A minibinder against a Thiobacillus DinB family protein

Histidine was the signature residue of this site. It recurred along the target's helices, each copy offering a flat ring to lean against and nitrogens for hydrogen bonding. The target was a DinB family protein from an unclassified Thiobacillus, possibly just one domain of it, and the binder was an 87-residue minibinder. Every structure and binding outcome here was predicted by computation, and none came from an experiment.

The target sequence was: MIWAHSSSLCTVLCNHILLVDRLWIGRMTGHPCHFGSLDQALYRDFEQLRTQQRETDADLLLRVRALTARQLSRRIDYVSLMTGQPKSLQLGTLLTHVFHHQTHHRGQITTLLSQLGVDFGETDMVWMPDVN

The binder started as: MGLEDLSPEEREFYEGYMKVIKEVLKDPNLSDEERIKLMRKRMREVVKELGYESDDPDERASISFVIDPIIKAIMENPDFQKRVVSQ

Here is the predicted structure of the unmutated complex.
């Protein structure tokens, strides 16, 4: 089974988006999140996922607005989830990863799922399918 | 909402992926297994061509984590496939 059996495709991808956002924010802040895998389900309820994603987006925006150019050059050390190896990169590069992650996932998930006939409830958030 | 809510960068991903999907599904010489492999390869190339590929192993895995379920959903949806081929 490639996917978590307890979640729809939309729920799995939405959890993934939130997880990866939080993974990078935790690295950025020096308070790393410890996830077991990229497919870990953080929330089973779409309303919780939507709320948590909005809170995470708002938190990231506030942090980015507070950054100086000097801070963007600061190096962040972390441990890769996939390899367990230490990594180091500049904060500006880290933010590029977060932006690319959000751009790729939001554009692809929202649009392709819509074309596959799955209903979306929110334009800025994880799409919420009809589970009935 | 829909396509109109995407930023220009998000729209580039959508358009690049849809081009790949159309080309692969319309090719009469491919088996389903070949279609899956080619879609995966070409969708990764779209990410690279748009400048979003990363050396970071967590980000590379995340890109693959998203691409694979999209391909699975496409291959499991004959109505979508028929619509794409008829365009």
């Amino acid at each position: 089974m490639i996917w978590a059996h307890s979640s729809s495709l939309c729920t799995v991808l939405c959890n993934h988006i939130l997880l990866v956002d939080r993974l990078w924010i935790g690295r950025m802040t020096g308070h790393p999140c410890h996830f077991g895998s990229l497919d870990q389900a953080l929330y089973r309820d779409f309303e919780q996922l939507r709320t948590q994603q909005r809170e995470t987006d708002a938190d990231l925006l506030l942090r980015v607005r507070a950054l100086t150019a000097r801070q963007l050059s600061r190096r962040i050390d972390y441990v890769s989830l996939m390899t367990g190896q230490p990594k180091s990169l500049q904060l500006g590069t880290l933010l590029t990863h977060v932006f690319h992650h959000q751009t790729h996932h939001r554009g692809q998930i929202t649009t392709l799922l819509s074309q596959l006939g799955v209903d979306f409830g929110e334009t800025d958030m994880v799409w919420m399918p009809d589970v009935n | 909402m829909g396509l109109e809510d995407l930023s220009p960068e998000e729209r580039e991903f959508y358009e690049g992926y849809m081009k790949v999907i159309k080309e692969v599904l319309k090719d009469p010489n491919l088996s389903d297994e070949e279609r899956i492999k080619l879609m995966r390869k070409r969708m990764r190339e779209v990410v690279k061509e748009l400048g979003y590929e990363s050396d970071d192993p967590d980000e590379r895995a995340s890109i693959s984590f998203v691409i694979d379920p999209i391909i699975k959903a496409i291959m499991e949806n004959p109505d979508f496939q028929k619509r794409v081929v008829s365009q």

At the outset, the binder's third helix lay across the target's His16, His104 and His105, with its first helix alongside. All mutations were in the binder, and each mutant was compared with the incumbent, the best design up to that point.

The first mutant had leucine in place of Met39 and phenylalanine in place of Glu59, and it was predicted to bind more tightly. Position 39, in the second helix, had no lasting contact with the target either way. In the third helix, Glu59 had hydrogen-bonded to the target's His97, whereas phenylalanine lay against both His97 and His100. An aromatic ring plausibly suited those histidines, though neither mutation was tested alone. Both were carried forward.

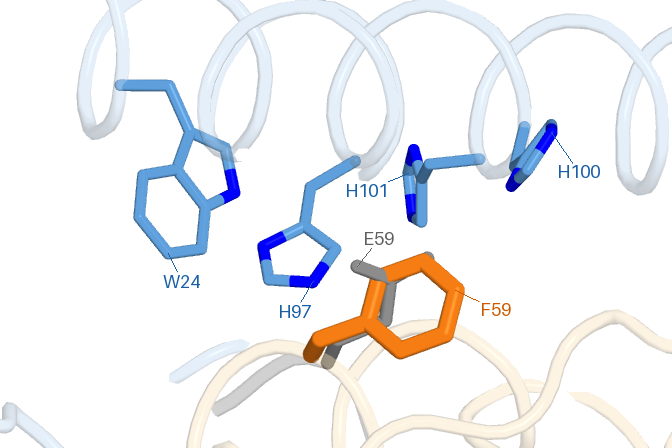
Phenylalanine in place of Glu59 near the target's His97 and His100, with the old side chain gray, the new one orange and target residues blue. Dashes in these pictures mark polar contacts in a single prediction; the discussion ignores those that don't recur across predictions.

With threonine in place of Val47 and histidine in place of Phe80, predicted affinity fell. Position 47 only grazed the target's His104 in either form. Phe80, in the fourth helix, had rested on the target's Gln115 and Leu116, but histidine kept only Leu116, and the binder's Arg83 lost its hydrogen bond to the Gln115 backbone. A smaller, more polar ring may have covered this patch less well.

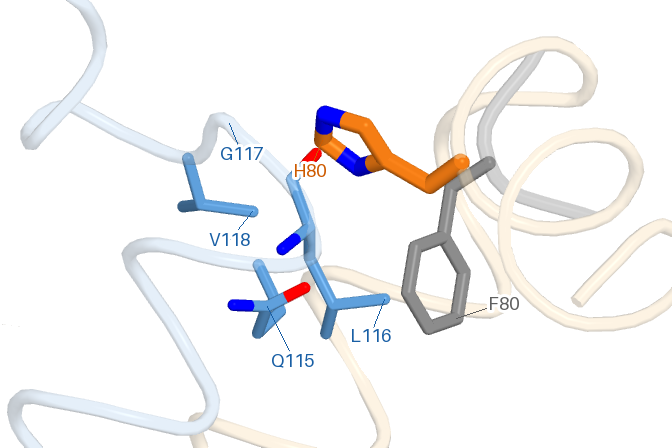
Histidine in place of Phe80, with the target's Gln115, Leu116 and Val118.

Glutamine in place of Asp58 brought a large predicted loss. Near the start of the third helix, the aspartate had formed a salt bridge with the target's Arg27 and hydrogen bonds to Ser80 and the backbone of Leu81 and Met82. The mutant could not be placed reliably on the target. Glutamine is polar but longer and uncharged, so this pocket seemed to need a short, negative side chain.

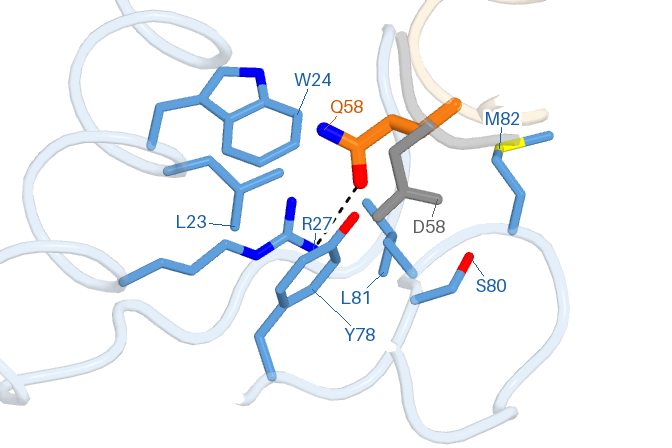
Glutamine in place of Asp58, with the target's Arg27, Ser80, Leu81 and Met82.

The next mutant, with phenylalanine in place of Glu10 and leucine in place of Phe65, was predicted to bind far more weakly. In the first helix, the new ring kept the glutamate's contact with the target's Thr103 and added Arg106 and Gly107. In the third, Phe65 had spanned the target's Val12, His16, Leu38 and Asp39, while leucine reached only His16 and Leu38. An underfilled hollow was a likely cause, but burying more surface at position 10 need not have been harmless either.

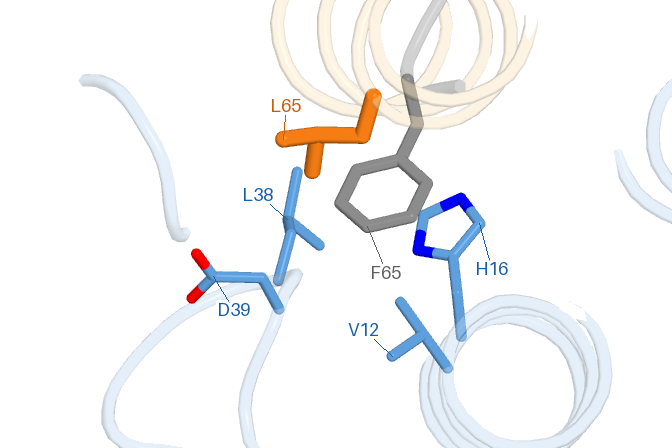
Leucine in place of Phe65, with the target's Val12, His16, Leu38 and Asp39.

Leucine in place of Tyr17, together with aspartate in place of Val66, was predicted to bind worse. From the first helix, Tyr17 had hydrogen-bonded to the target's His104 and Gln108, and leucine merely touched Gln108. Aspartate kept the valine's contacts with the target's Leu13 and His105 and added a hydrogen bond to His105, but it also set a charge beside a greasy side chain.

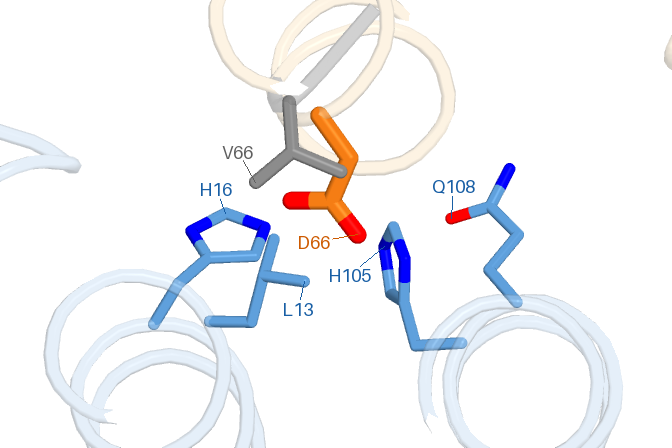
Aspartate in place of Val66, with the target's Leu13, His16, His105 and Gln108.

Leucine in place of Tyr17 on its own also lowered predicted affinity. The tyrosine's hydrogen bonds to the target's His104 and Gln108 vanished again, suggesting that its long reach and hydroxyl mattered. This mutation was thus enough for a predicted loss, which left the effect of aspartate at position 66 unresolved.

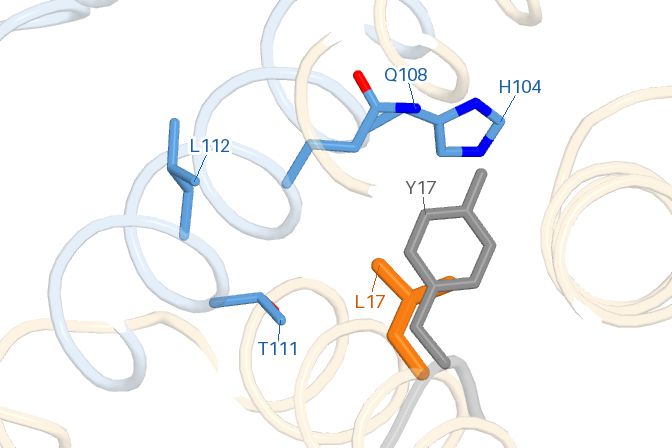
Leucine in place of Tyr17, with the target's His104, Gln108, Thr111 and Leu112.

Predicted affinity dropped steeply with leucine in place of Asp58 and methionine in place of Ser62. No dependable model of the complex emerged. Leucine could offer neither a salt bridge to the target's Arg27 nor side-chain hydrogen bonds. Ser62, a turn along the helix, had sat close against the target's His16, Val20 and His105, where methionine may have been too bulky, though losing the aspartate could have sufficed.

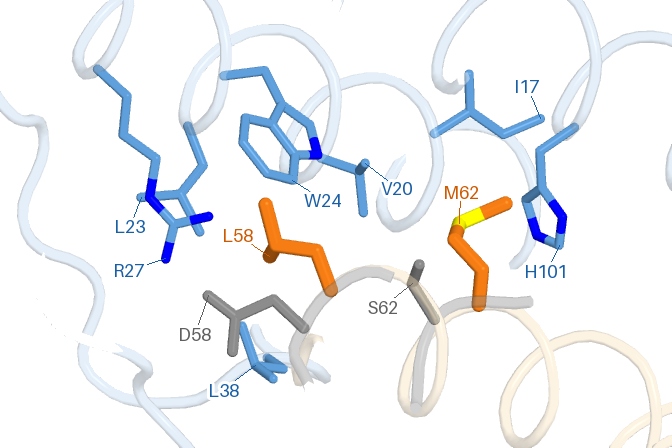
Leucine in place of Asp58 and methionine in place of Ser62, with the target's Val20, Trp24, Arg27 and His101.

A mutant with leucine in place of Asp56 was predicted to bind more weakly. In the loop leading into the third helix, the aspartate had touched the target's Trp24 and His97 and hydrogen-bonded to Tyr78. Leucine retained only His97. Despite the aromatic surroundings, a polar group able to accept the tyrosine's hydrogen bond apparently served better.

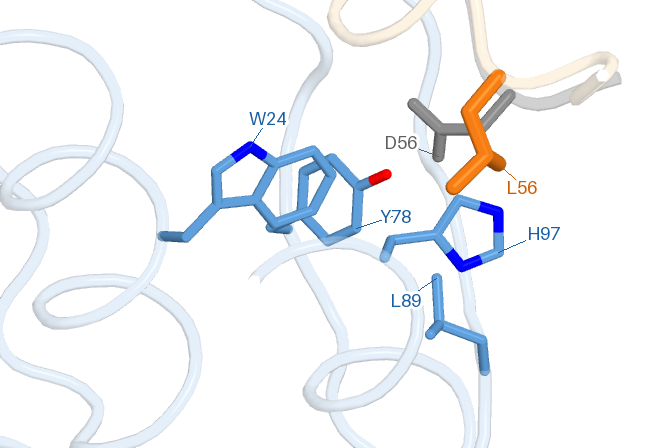
Leucine in place of Asp56, with the target's Trp24, Tyr78 and His97.

For glutamate in place of Ser54, the predicted loss was large. This serine, in the same loop, had nestled against the target's His97 and hydrogen-bonded to it. The mutant's position on the target was uncertain, so the cause could only be guessed: glutamate may have been too long, or its charge unwelcome so near the binder's own aspartates.

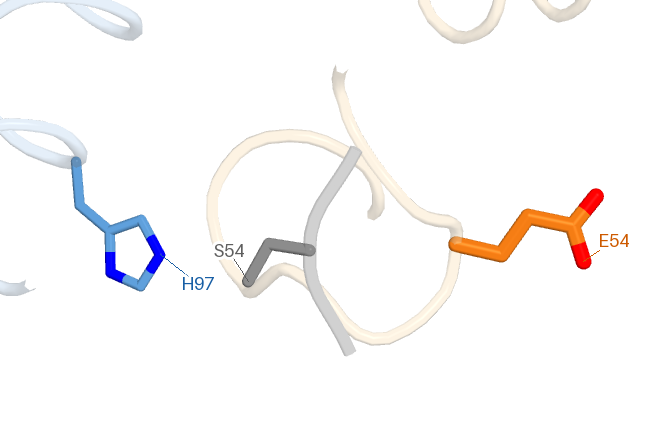
Glutamate in place of Ser54 beside the target's His97, with the mutant laid onto the earlier design's pose.

Glutamate in place of Tyr17 with tyrosine in place of Phe80 was predicted to bind much worse. There was no trustworthy arrangement from which to read new contacts. Glutamate, like leucine, lacked the ring that had carried a hydroxyl out to the target's His104 and Gln108, and the other mutation added a polar group near the target's Leu116. Either could have contributed.

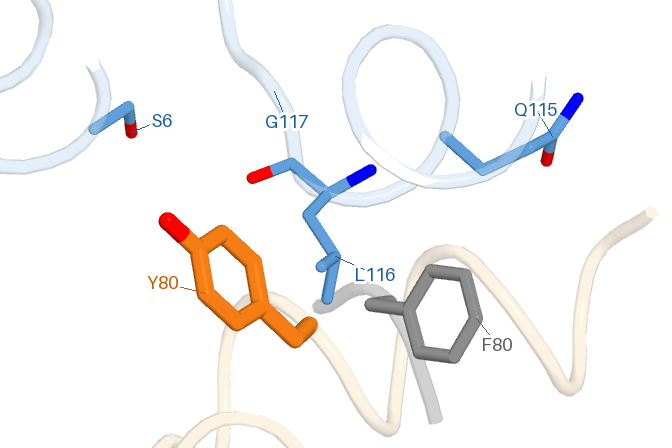
Tyrosine in place of Phe80 near the target's Gln115 and Leu116, with the mutant laid onto the earlier design's pose.

Then came lysine in place of Leu6 and threonine in place of Asp58, and predicted affinity fell sharply. Again the binding mode was unresolved. Leu6, in the binder's opening loop, had only brushed the target's Gly107, Thr110 and Thr111. Suspicion therefore fell on threonine, which was short and polar but, like glutamine and leucine, had no charge to offer the target's Arg27.

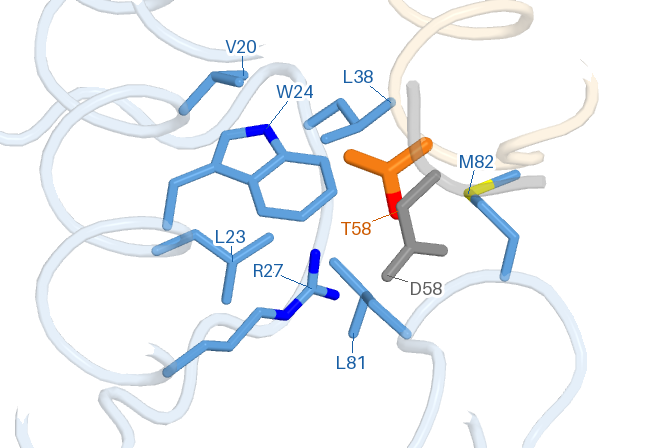
Threonine in place of Asp58, with the target's Trp24, Arg27, Leu81 and Met82.

With proline in place of Asp56, the binder was predicted to bind far more weakly, and it found no convincing placement. Like leucine, proline had no side-chain partner for the target's Tyr78. It would also have constrained the backbone just ahead of the binder's Pro57 and Asp58, perhaps explaining why it fared worse than leucine.

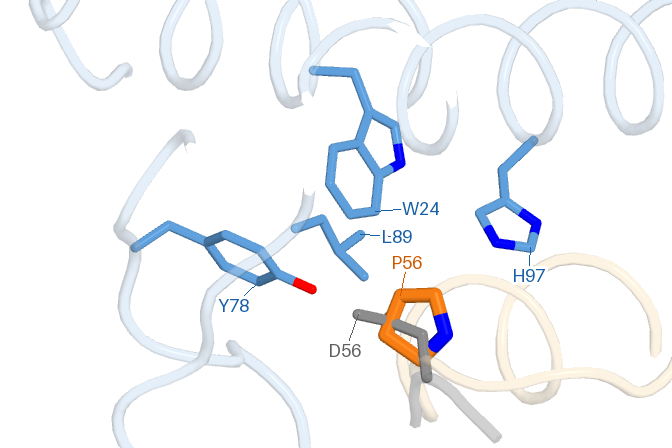
Proline in place of Asp56, with the target's Trp24, Tyr78 and His97.

Aspartate in place of Glu10 combined with proline in place of Ser62 gave a heavy predicted loss. The complex was too uncertain to interpret. The first mutation shortened a side chain that had touched the target's Thr103. The second risked kinking the third helix just where its backbone had hydrogen-bonded to the target's His16 and His105, making it the likelier cause, although unproven.

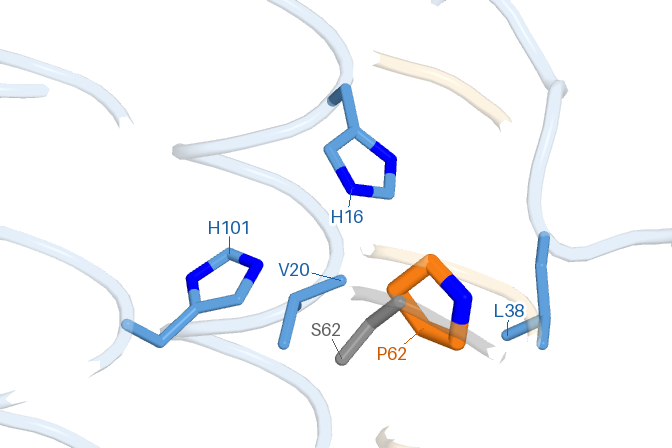
Proline in place of Ser62, with the target's His16, Val20, Leu38 and His101.

Glutamine in place of Pro69 raised predicted affinity. Midway along the third helix, the proline had only skimmed the target's Leu9, while glutamine settled against Leu13. The binder's Ser62 now hydrogen-bonded through its side chain to the target's His16 and His105, and Val66 reached His104, although Tyr17 lost its bond to the target's Gln108. Removing proline may have let the helix sit more regularly. This mutant became the incumbent.

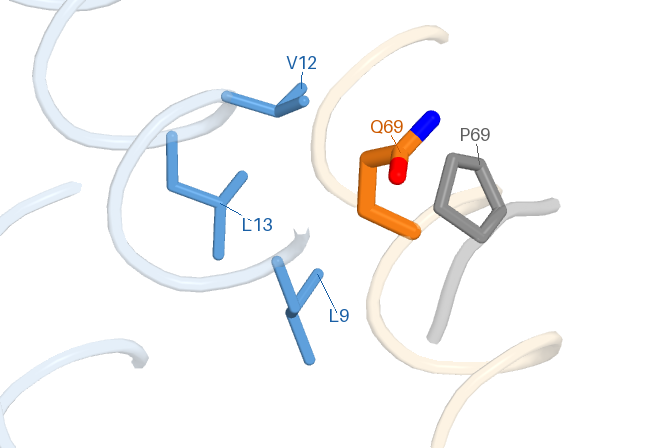
Glutamine in place of Pro69, with the target's Leu9, Val12 and Leu13.

On that background, leucine in place of Tyr17 and glycine in place of Ala61 were predicted to weaken binding. The tyrosine had still hydrogen-bonded to the target's His104 and leaned on Gln108, but leucine held no persistent contact. Ala61 had pressed against the target's Met82, which glycine scarcely reached. Glycine also tends to loosen helices, yet the earlier result for leucine alone meant it could not be singled out.

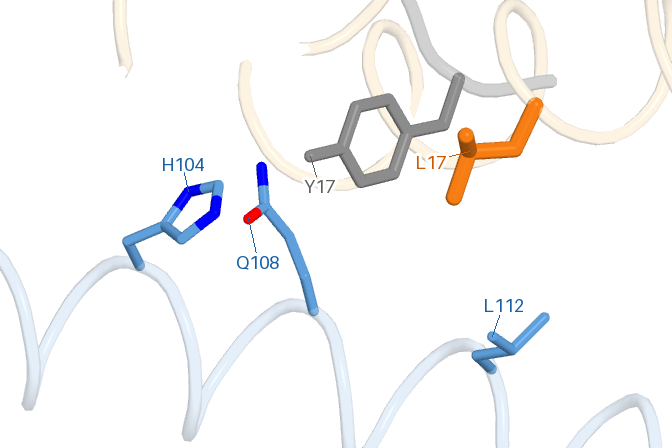
Leucine in place of Tyr17, with the target's His104, Gln108 and Leu112.

Arginine in place of Tyr14 with valine in place of Ile21 left predicted affinity about the same. Both lay in the first helix, and position 21 stayed clear of the target. Arginine preserved the tyrosine's contact with the target's Thr111 but lost its packing and hydrogen bond with Gln115, which seemed to count for little in this pose. The incumbent stayed.

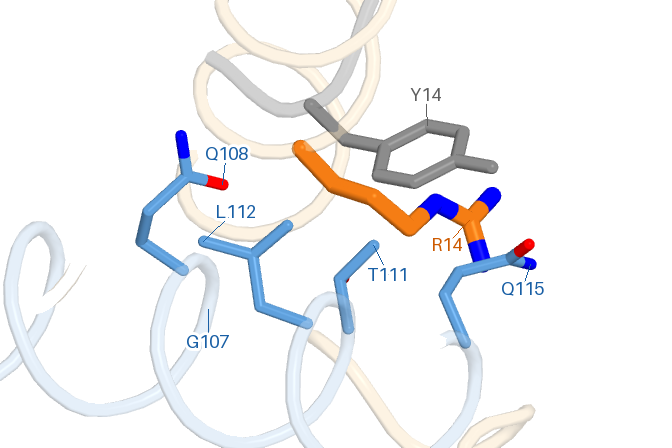
Arginine in place of Tyr14, with the target's Gln108, Thr111 and Gln115.

A mutant carrying lysine in place of Met43 and glutamate in place of Asp79 was predicted to bind better. Neither position, in the second and fourth helices respectively, held a regular contact with the target before or after, so direct contacts did not explain the result. The pose shifted, however. The binder's Leu6 and Glu10 moved onto the target's His104, its Phe13 left that histidine, and its Tyr14 gave up the target's Thr111 and Gln115. Both mutations were kept.

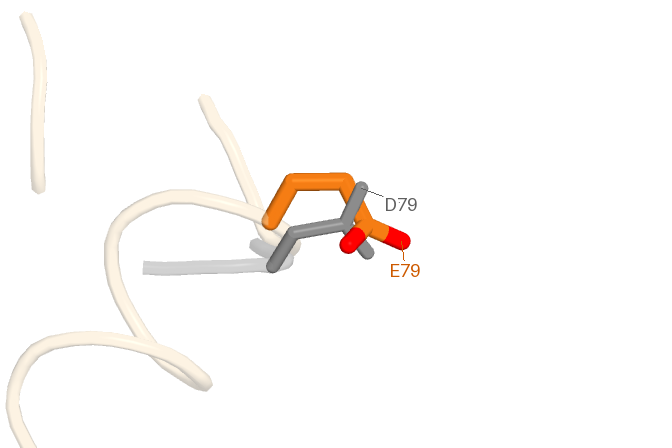
Glutamate in place of Asp79, with the old binder laid onto the new pose and no target residue near enough to draw.

Glycine in place of Leu6 and phenylalanine in place of Tyr14 produced a predicted loss. In the shifted pose, Leu6 had covered the target's His104 and Gly107, whereas glycine just grazed Thr103. Tyr14 had come to hydrogen-bond with the target's His104 and Gln108. Phenylalanine, lacking the hydroxyl, only rested on Gln108 and Thr111. Both mutations removed contacts with His104, and their effects could not be separated.

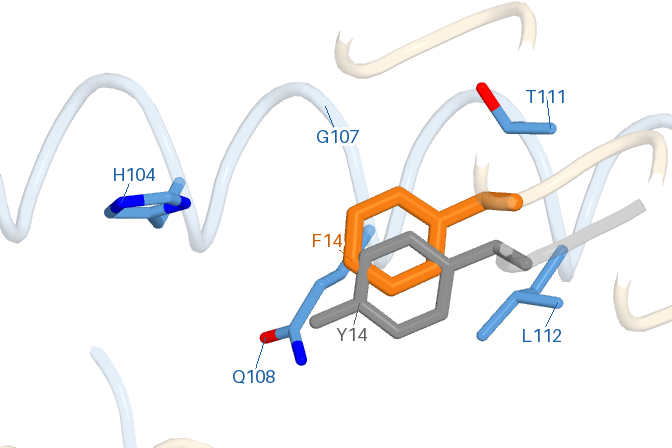
Phenylalanine in place of Tyr14, with the target's His104, Gln108, Thr111 and Leu112.

The best design overall therefore had leucine in place of Met39, lysine in place of Met43, phenylalanine in place of Glu59, glutamine in place of Pro69 and glutamate in place of Asp79. It was predicted to bind far more tightly than the starting design, and its interface was modelled with confidence.

Its sequence was: MGLEDLSPEEREFYEGYMKVIKEVLKDPNLSDEERIKLLRKRKREVVKELGYESDDPDFRASISFVIDQIIKAIMENPEFQKRVVSQ

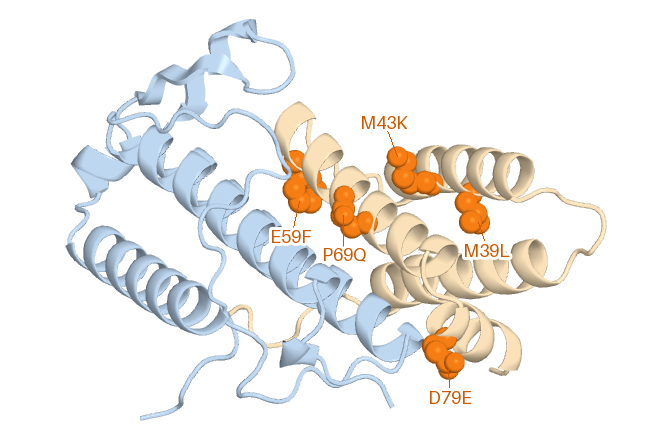
The whole final complex, with the target pale blue, the binder pale orange and the side chains that differ from the start as orange spheres.

What, then, did this target want? Most clearly, the predictions favored aspartate at binder position 58, facing the target's Arg27, Ser80 and nearby backbone. They favored short polar residues at 54 and 56 in the preceding loop, and glutamine over proline at 69, beside the target's Leu13. They also favored a binder tyrosine reaching the target's His104 and Gln108, a role played first by Tyr17 and, after the shift, by Tyr14.

On the weaker evidence of paired mutations, the predictions favored binder phenylalanines at 59 against the target's histidines, at 65 between its Val12 and Leu38, and at 80 on its Leu116, with a small serine at 62 next to its His16 and His105. They argued against removing the charge at binder position 58, lengthening 54 to glutamate, putting leucine or proline at 56, and stripping away the tyrosine hydrogen bonds to the target's His104.